Engineer: The target is a LytR/AlgR family response regulator transcription factor from Alteromonadales.

Target sequence: MREVELKTITLKGDNKNDEINAAPHHILFIKSSDNYCEITIQEGASTSRKLLRVSLSGLLKQLPEKTIILRCHRSYAVNLQNIQHYSGNAGGLQLSLHTIDIKIPVSRSYVKVIKDALSLIPKSC

Starting nanobody, numbered sequentially: QVQLQESGGGLVQAGGSLRLSCAVSGIHDDQESVYWYRQAPGKQRELVAIILGGNIRLYADSAKGRFTISRDNTKNTVYLQMDNLKPEDTAVYYCNAFSEPQKYWGQGTQVTVSS

Predicted structure:
Amino acid sequence: MREVELKTITLKGDNKNDEINAAPHHILFIKSSDNYCEITIQEGASTSRKLLRVSLSGLLKQLPEKTIILRCHRSYAVNLQNIQHYSGNAGGLQLSLHTIDIKIPVSRSYVKVIKDALSLIPKSC
Amino acid sequence: QVQLQESGGGLVQAGGSLRLSCAVSGIHDDQESVYWYRQAPGKQRELVAIILGGNIRLYADSAKGRFTISRDNTKNTVYLQMDNLKPEDTAVYYCNAFSEPQKYWGQGTQVTVSS
Repeated sequence: MREVELKTITLKGDNKNDEINAAPHHILFIKSSDNYCEITIQEGASTSRKLLRVSLSGLLKQLPEKTIILRCHRSYAVNLQNIQHYSGNAGGLQLSLHTIDIKIPVSRSYVKVIKDALSLIPKSC
Repeated sequence: QVQLQESGGGLVQAGGSLRLSCAVSGIHDDQESVYWYRQAPGKQRELVAIILGGNIRLYADSAKGRFTISRDNTKNTVYLQMDNLKPEDTAVYYCNAFSEPQKYWGQGTQVTVSS
């Protein structure tokens, strides 16, 4: 299989020297915790976690538009391209990812936005 | 107080273009989502395009390749550029904004595409 060239970007935290490099379309999800974000990234067959002292909103503003990473909970954002399926109802969803066995919560206020966005993303049958 | 005002509709010949505008005021959410819907007479309202927080743009199949959604944050305005219009695009077009937990609707703007 050919290796696909990946472009990385620099994501910056609140402090001058707080930065990380990541390929945005390899980001699986982001969890905010207190005053930092934990960014889970697919690296071949495994994943890595990188930390950045920044708000979830501040981090999301730095991502390129082609990367469909969307807040789905006060503490989570998820890459919609990696969603395998979801379960739940209008009160909340649980998202399953293709590559890791973790459920990502979608809070009530984000259910409509997440469902609508997923309805427009091309799917492989 | 949140307000949405659509404009830019009108009568256009098939193959022509229109740019719809949705002026959004009173929302202070960093990650607000703005939707364009349309509703033709006797049909259900259908989703046309979405622009999400970080300028993520998604389109229904009927709009892909012909319509472009965009946002100008300095004017708090979302646009729907509609090119190569067809008579079946005739509808009232609505913008809709979602800012947790509320949905907000505009009054709609009529687009009529004649042959």

Analyst: All structures and binding outcomes here are computed, not measured.

Engineer: Could you check whether the binder swaps Y35K and L58D give the target a stronger partner?

Analyst: Y35 hydrogen-bonds to target D116, and L58 rests against target A117 and L120. The mutant is predicted to be far weaker. No reliable pose emerges, so the cause is uncertain, though a charge at 58 probably suits that nonpolar patch poorly.

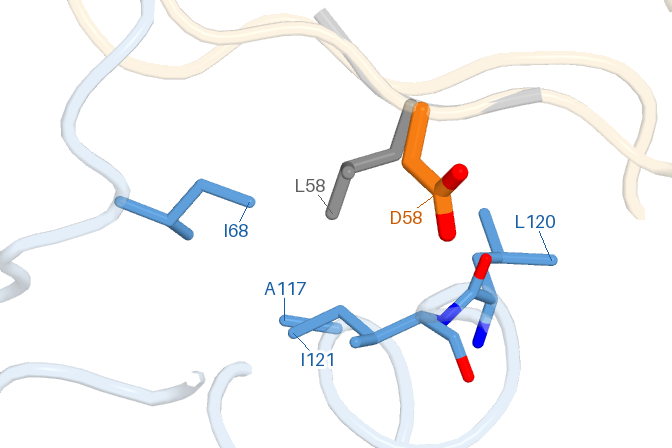
L58D overlaid on the earlier pose near target A117 and L120, with the old side chain gray, the new orange and the target blue. Here and below, any dashes link polar atoms that lie close in one sampled model; the discussion ignores those that don't recur across predictions.

Engineer: I'm tempted to drop I56T with F98Y. Would I miss a better binder?

Analyst: I56 in CDR2 contacts target I68, and F98 in CDR3 contacts target S109 and V113. Yes, keep both: predicted binding is far better, making this the current lead. The pose shifts, T56 hydrogen-bonds to the backbone of target K66 and T67, and Y98 meets target R71 and Y110. Binder E32 gains a hydrogen bond to target S57 and a salt bridge to R71. These polar links may explain the gain, but neither swap is isolated.

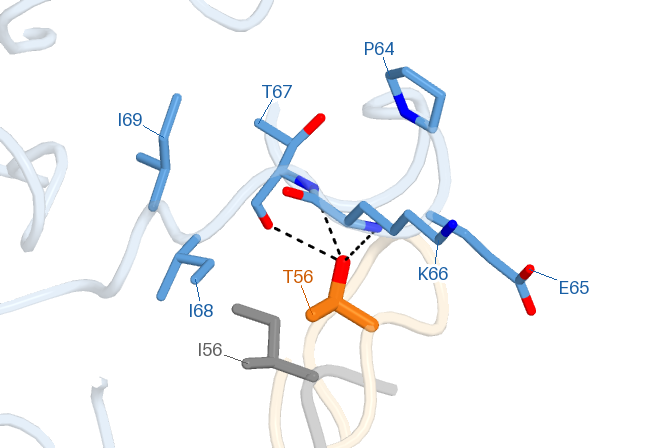
I56T beside target K66, T67 and I68.

Engineer: Is L52Y with Y59F an improvement?

Analyst: L52 only grazes target residues 67–70, and Y59 grazes target L120. No, it's a large predicted step backward. Y52 reaches target L70, R71, Y110 and V113, while F59 stays peripheral. The pose moves and binder E32 loses its S57 and R71 links, which may outweigh the new packing.

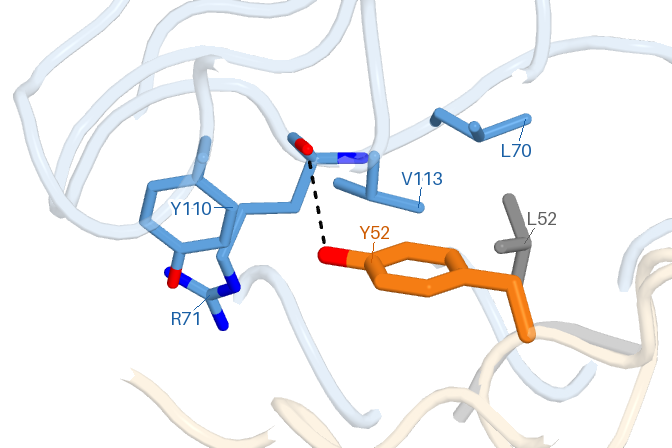
L52Y near target L70, R71, Y110 and V113.

Engineer: Do Y98L and K103P make a stronger partner?

Analyst: Y98 lies against target R71 and Y110, while K103 contacts Y110 and hydrogen-bonds to target S109's backbone. Yes, the model favors this mutant, and both swaps carry forward. L98 covers target Y110 and V113, and P103 touches S109. Binder E100 gains hydrogen bonds to target S107 and the R74 backbone, so CDR3 may sit better overall.

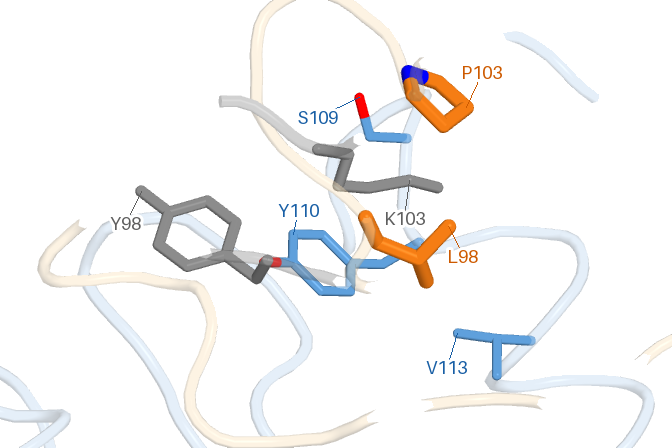
Y98L and K103P near target S109, Y110 and V113.

Engineer: Would skipping E32Y with N55G cost me a better binder?

Analyst: Besides its S57 and R71 links, E32 in CDR1 leans on target L60 and K61. N55 contacts target E65. No, expected binding declines sharply. Y32 finds no lasting contact, and G55 hardly reaches E65. Tyrosine cannot replace the salt bridge, a likely cost.

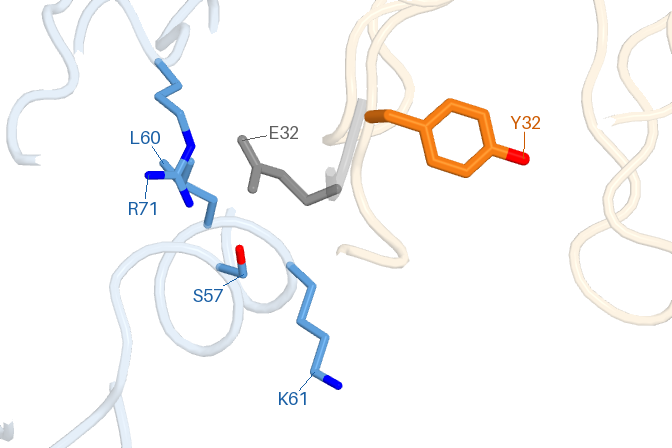
E32Y near target S57, L60, K61 and R71.

Engineer: Does G53S with L58E improve on the current lead?

Analyst: G53 skims target L60 and K61, and L58 now sits against target I121. No, it's a predicted step backward. S53 contacts L60 and K61 as binder E32 loses its packing there, suggesting competition for space. E58 also puts a charge against nonpolar target I68 and I121.

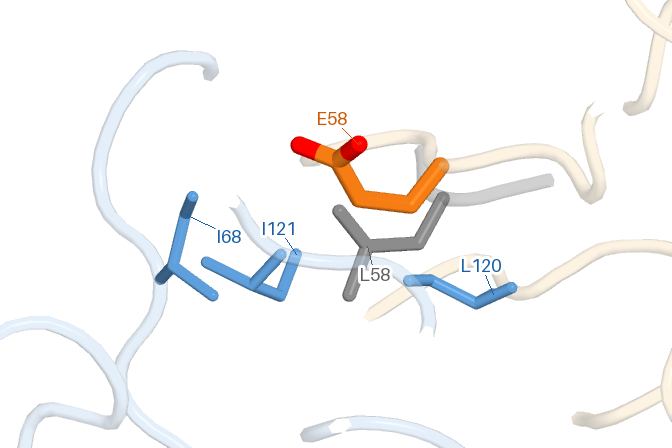
L58E near target I68, L120 and I121.

Engineer: Could L58F with P101Y give a stronger partner?

Analyst: L58 contacts target I121, and P101's backbone hydrogen-bonds to target S109. No, a weaker one in the model. F58 spreads over target I68, L120, I121 and P122, but Y101 only brushes Y110, and binder E100 loses its bond to target R74. Disturbing CDR3 may cost more than the larger ring gains.

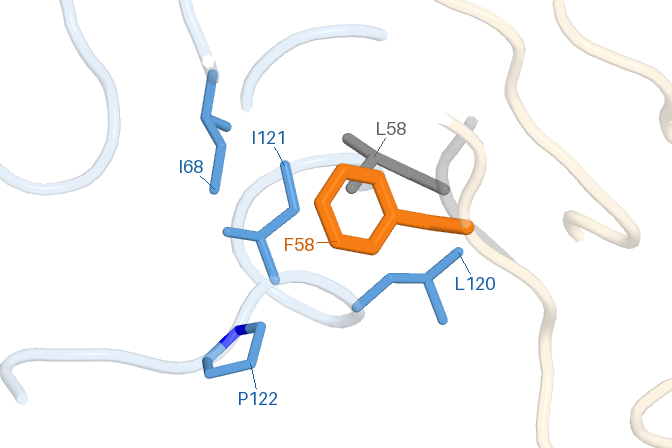
L58F near target I68, L120, I121 and P122.

Engineer: Would I miss anything by dropping G54D with L98S?

Analyst: G54 shares a backbone hydrogen bond with target L60, and L98 covers target Y110 and V113. No, predicted binding falls steeply. Without a trustworthy pose, I can't tell which swap is responsible.

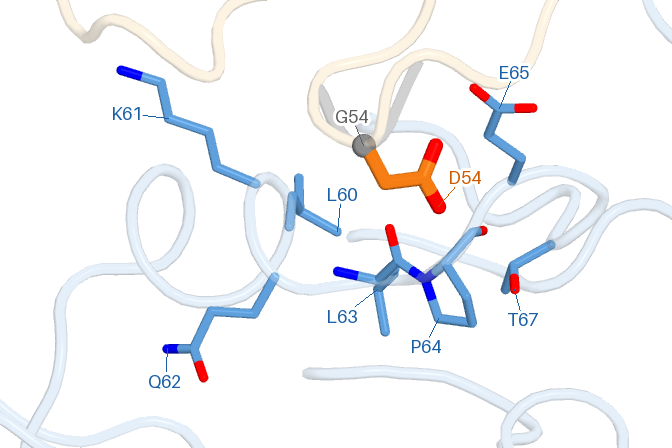
G54D overlaid on the earlier pose near target L60, K61 and L63.

Engineer: Is L52I with N55R a step forward?

Analyst: L52 skims target residues 67–70, and N55 contacts target E65. No, the prediction is worse. I52 meets target L70 and V113, and R55 hydrogen-bonds to the backbone of target L60 and L63. However, the pose shifts and binder E32 loses hold of target S57 and L60, plausibly a poor trade.

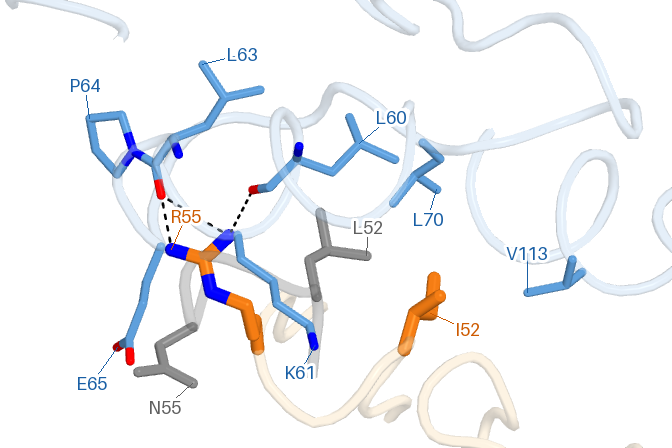
N55R and L52I near target L60, L63, E65, L70 and V113.

Engineer: Does G54D make a stronger partner when paired with S99A?

Analyst: G54 has its backbone bond to target L60, and S99 scarcely touches target S109. No, a much weaker one is predicted, again without a dependable pose. G54D is common to both such mutants, suggesting this close backbone approach leaves little room for a side chain.

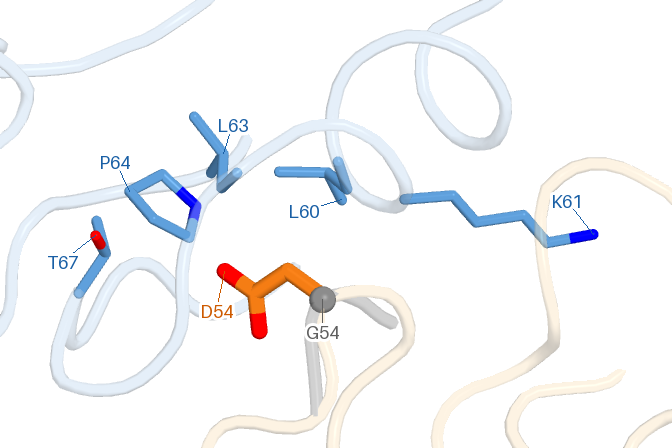
G54D overlaid on the earlier pose near target L60, P64 and T67.

Engineer: Can I drop E32F with E100D without missing a better binder?

Analyst: E32 links to target S57 and R71, while E100 bonds to target R74 and S107 and contacts Y110. You can: modelled binding is far worse. F32 makes no stable contact, and the shorter D100 only grazes R74 and Y110. Both aromatics tried at 32 disengage, pointing to a need for the acid.

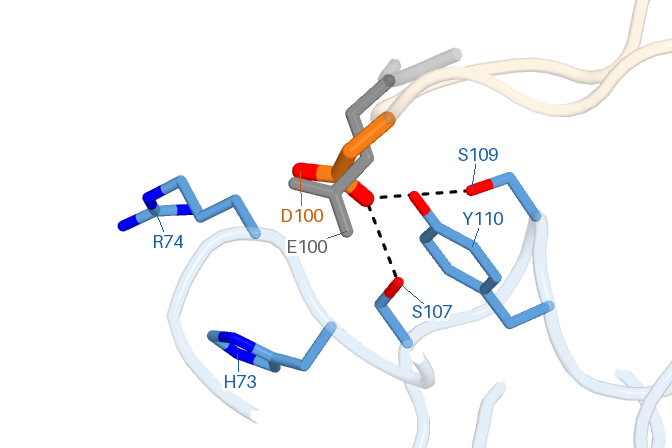
E100D near target R74, S107 and Y110.

Engineer: And is E100D with L98G an improvement?

Analyst: E100 holds target R74 and S107, and L98 covers target Y110 and V113. Yes, a predicted improvement, and it becomes the current lead. G98's backbone hydrogen-bonds to Y110, binder P101 settles against that residue, and D100 hardly touches it. Glycine may let the loop reseat, though the contacts don't fully explain the gain. E100's bonds appear dispensable, making E32F the likelier problem in the previous mutant.

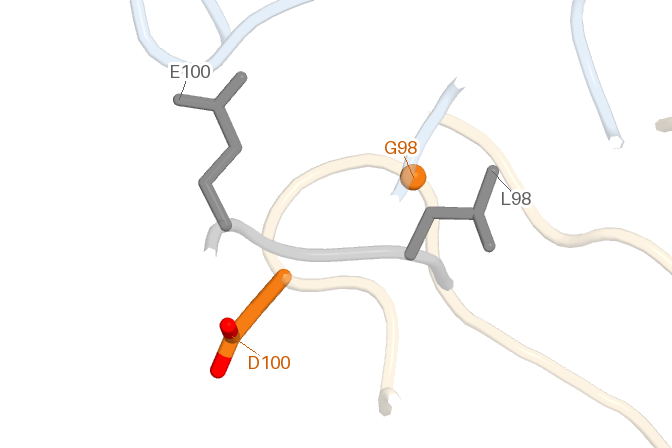
E100D and L98G, with no target residue close enough to draw.

Engineer: Would S33Y with P103K give the target a stronger partner?

Analyst: S33 just brushes target L70, and P103 now has no consistent contact. No, a far weaker one by prediction. Y33 contacts target L70, R71, Y110 and V113, while K103 stays unengaged. Binder E32 loses its packing on target S57 and L60, perhaps displaced by the neighboring ring.

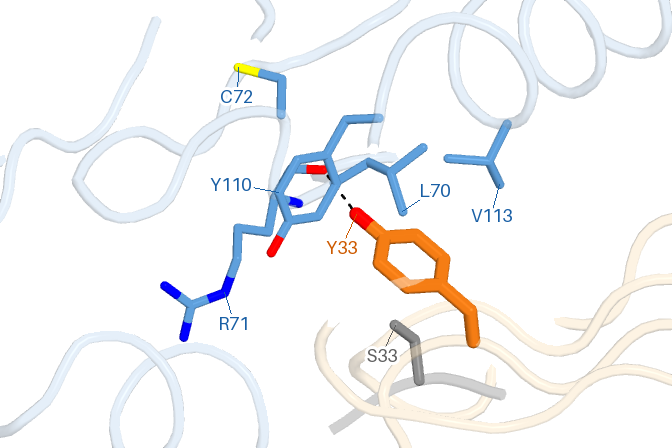
S33Y near target L70, R71, Y110 and V113.

Engineer: Is S33Y with G53E worth keeping on the panel?

Analyst: S33 grazes target L70, and G53 grazes target L60 and K61. No, expected binding drops heavily. In a shifted pose, Y33 holds nothing, while E53 bonds to target S57 and R71. Binder E32 loses S57 and L60, so the new acid seems to compete for its site.

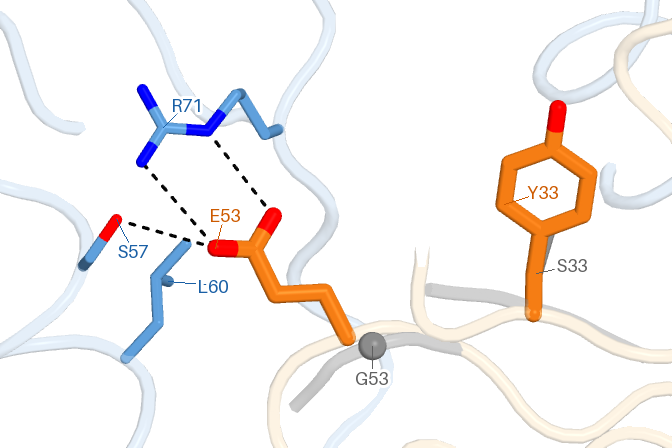
G53E and S33Y near target S57, L60 and R71.

Engineer: Does S33Y with L52F improve on the current lead?

Analyst: S33 lightly touches target L70, and L52 now rests on target I68. No, it's a large computed setback. Y33 meets target V113 and F52 meets L70, but binder T56 loses target K66, and binder P101 loses target Y110. Every S33Y mutant fares badly, suggesting too much bulk there, although the swap never appears alone.

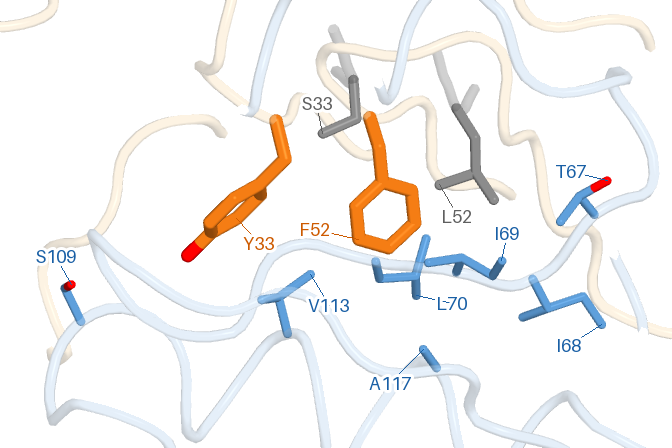
L52F and S33Y near target I68, L70 and V113.

Engineer: Could G54K with P101F make a stronger partner?

Analyst: G54 lies loosely beside target L60, K61 and residues 63–65, and P101 rests on target Y110. No, the model makes it much weaker. The pose shifts, K54 has no firm contact, F101 moves to target A90 and R108, and binder E32 loses target S57 and L60. Either larger side chain could be unseating the binder.

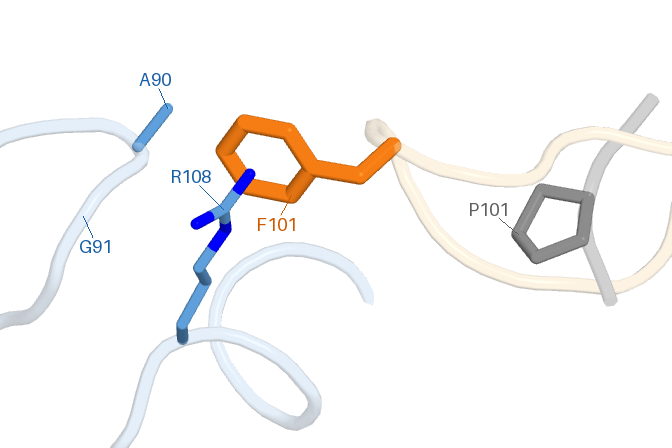
P101F near target A90, G91 and R108.

Engineer: Which design comes out best overall?

Analyst: The one carrying I56T, F98G, E100D and K103P. It is predicted to bind far better than the start, with a confidently modelled interface.

Its sequence: QVQLQESGGGLVQAGGSLRLSCAVSGIHDDQESVYWYRQAPGKQRELVAIILGGNTRLYADSAKGRFTISRDNTKNTVYLQMDNLKPEDTAVYYCNAGSDPQPYWGQGTQVTVSS

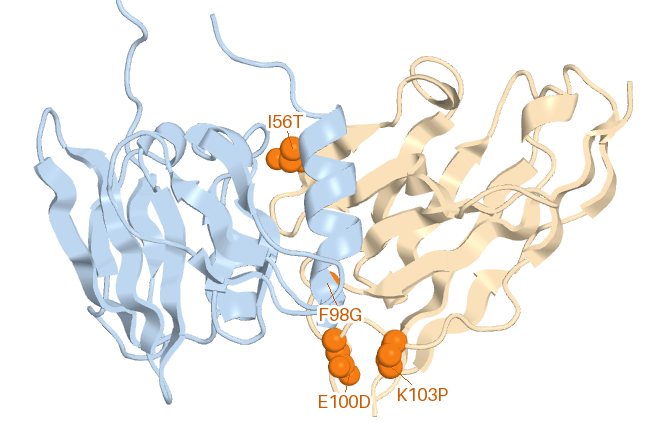
The final complex, with the target pale blue, the binder pale orange and the changed side chains as orange spheres.

Engineer: What does this target want from a binder?

Analyst: The predictions favor an acid at binder 32 for target S57 and R71, and a small hydrogen-bonding threonine at 56 for the target's K66–T67 backbone. Salt bridges join binder D30 to target K61, and binder R57 to target E65. Nonpolar binder L47, I50, L52 and L58 cover target I68, A117, L120 and I121, while binder Y35 meets target V113 and binder Y37 bonds to target D116. In CDR3, G98 and P101 suit target Y110.

The predictions also favor keeping binder 33 small and retaining glycine at 53 and 54, while avoiding acids at 58 and aromatics at 32, 52 and 101. Because swaps come in pairs, these preferences are inferences. New contacts repeatedly fail to pay off when binder E32 loses its hold.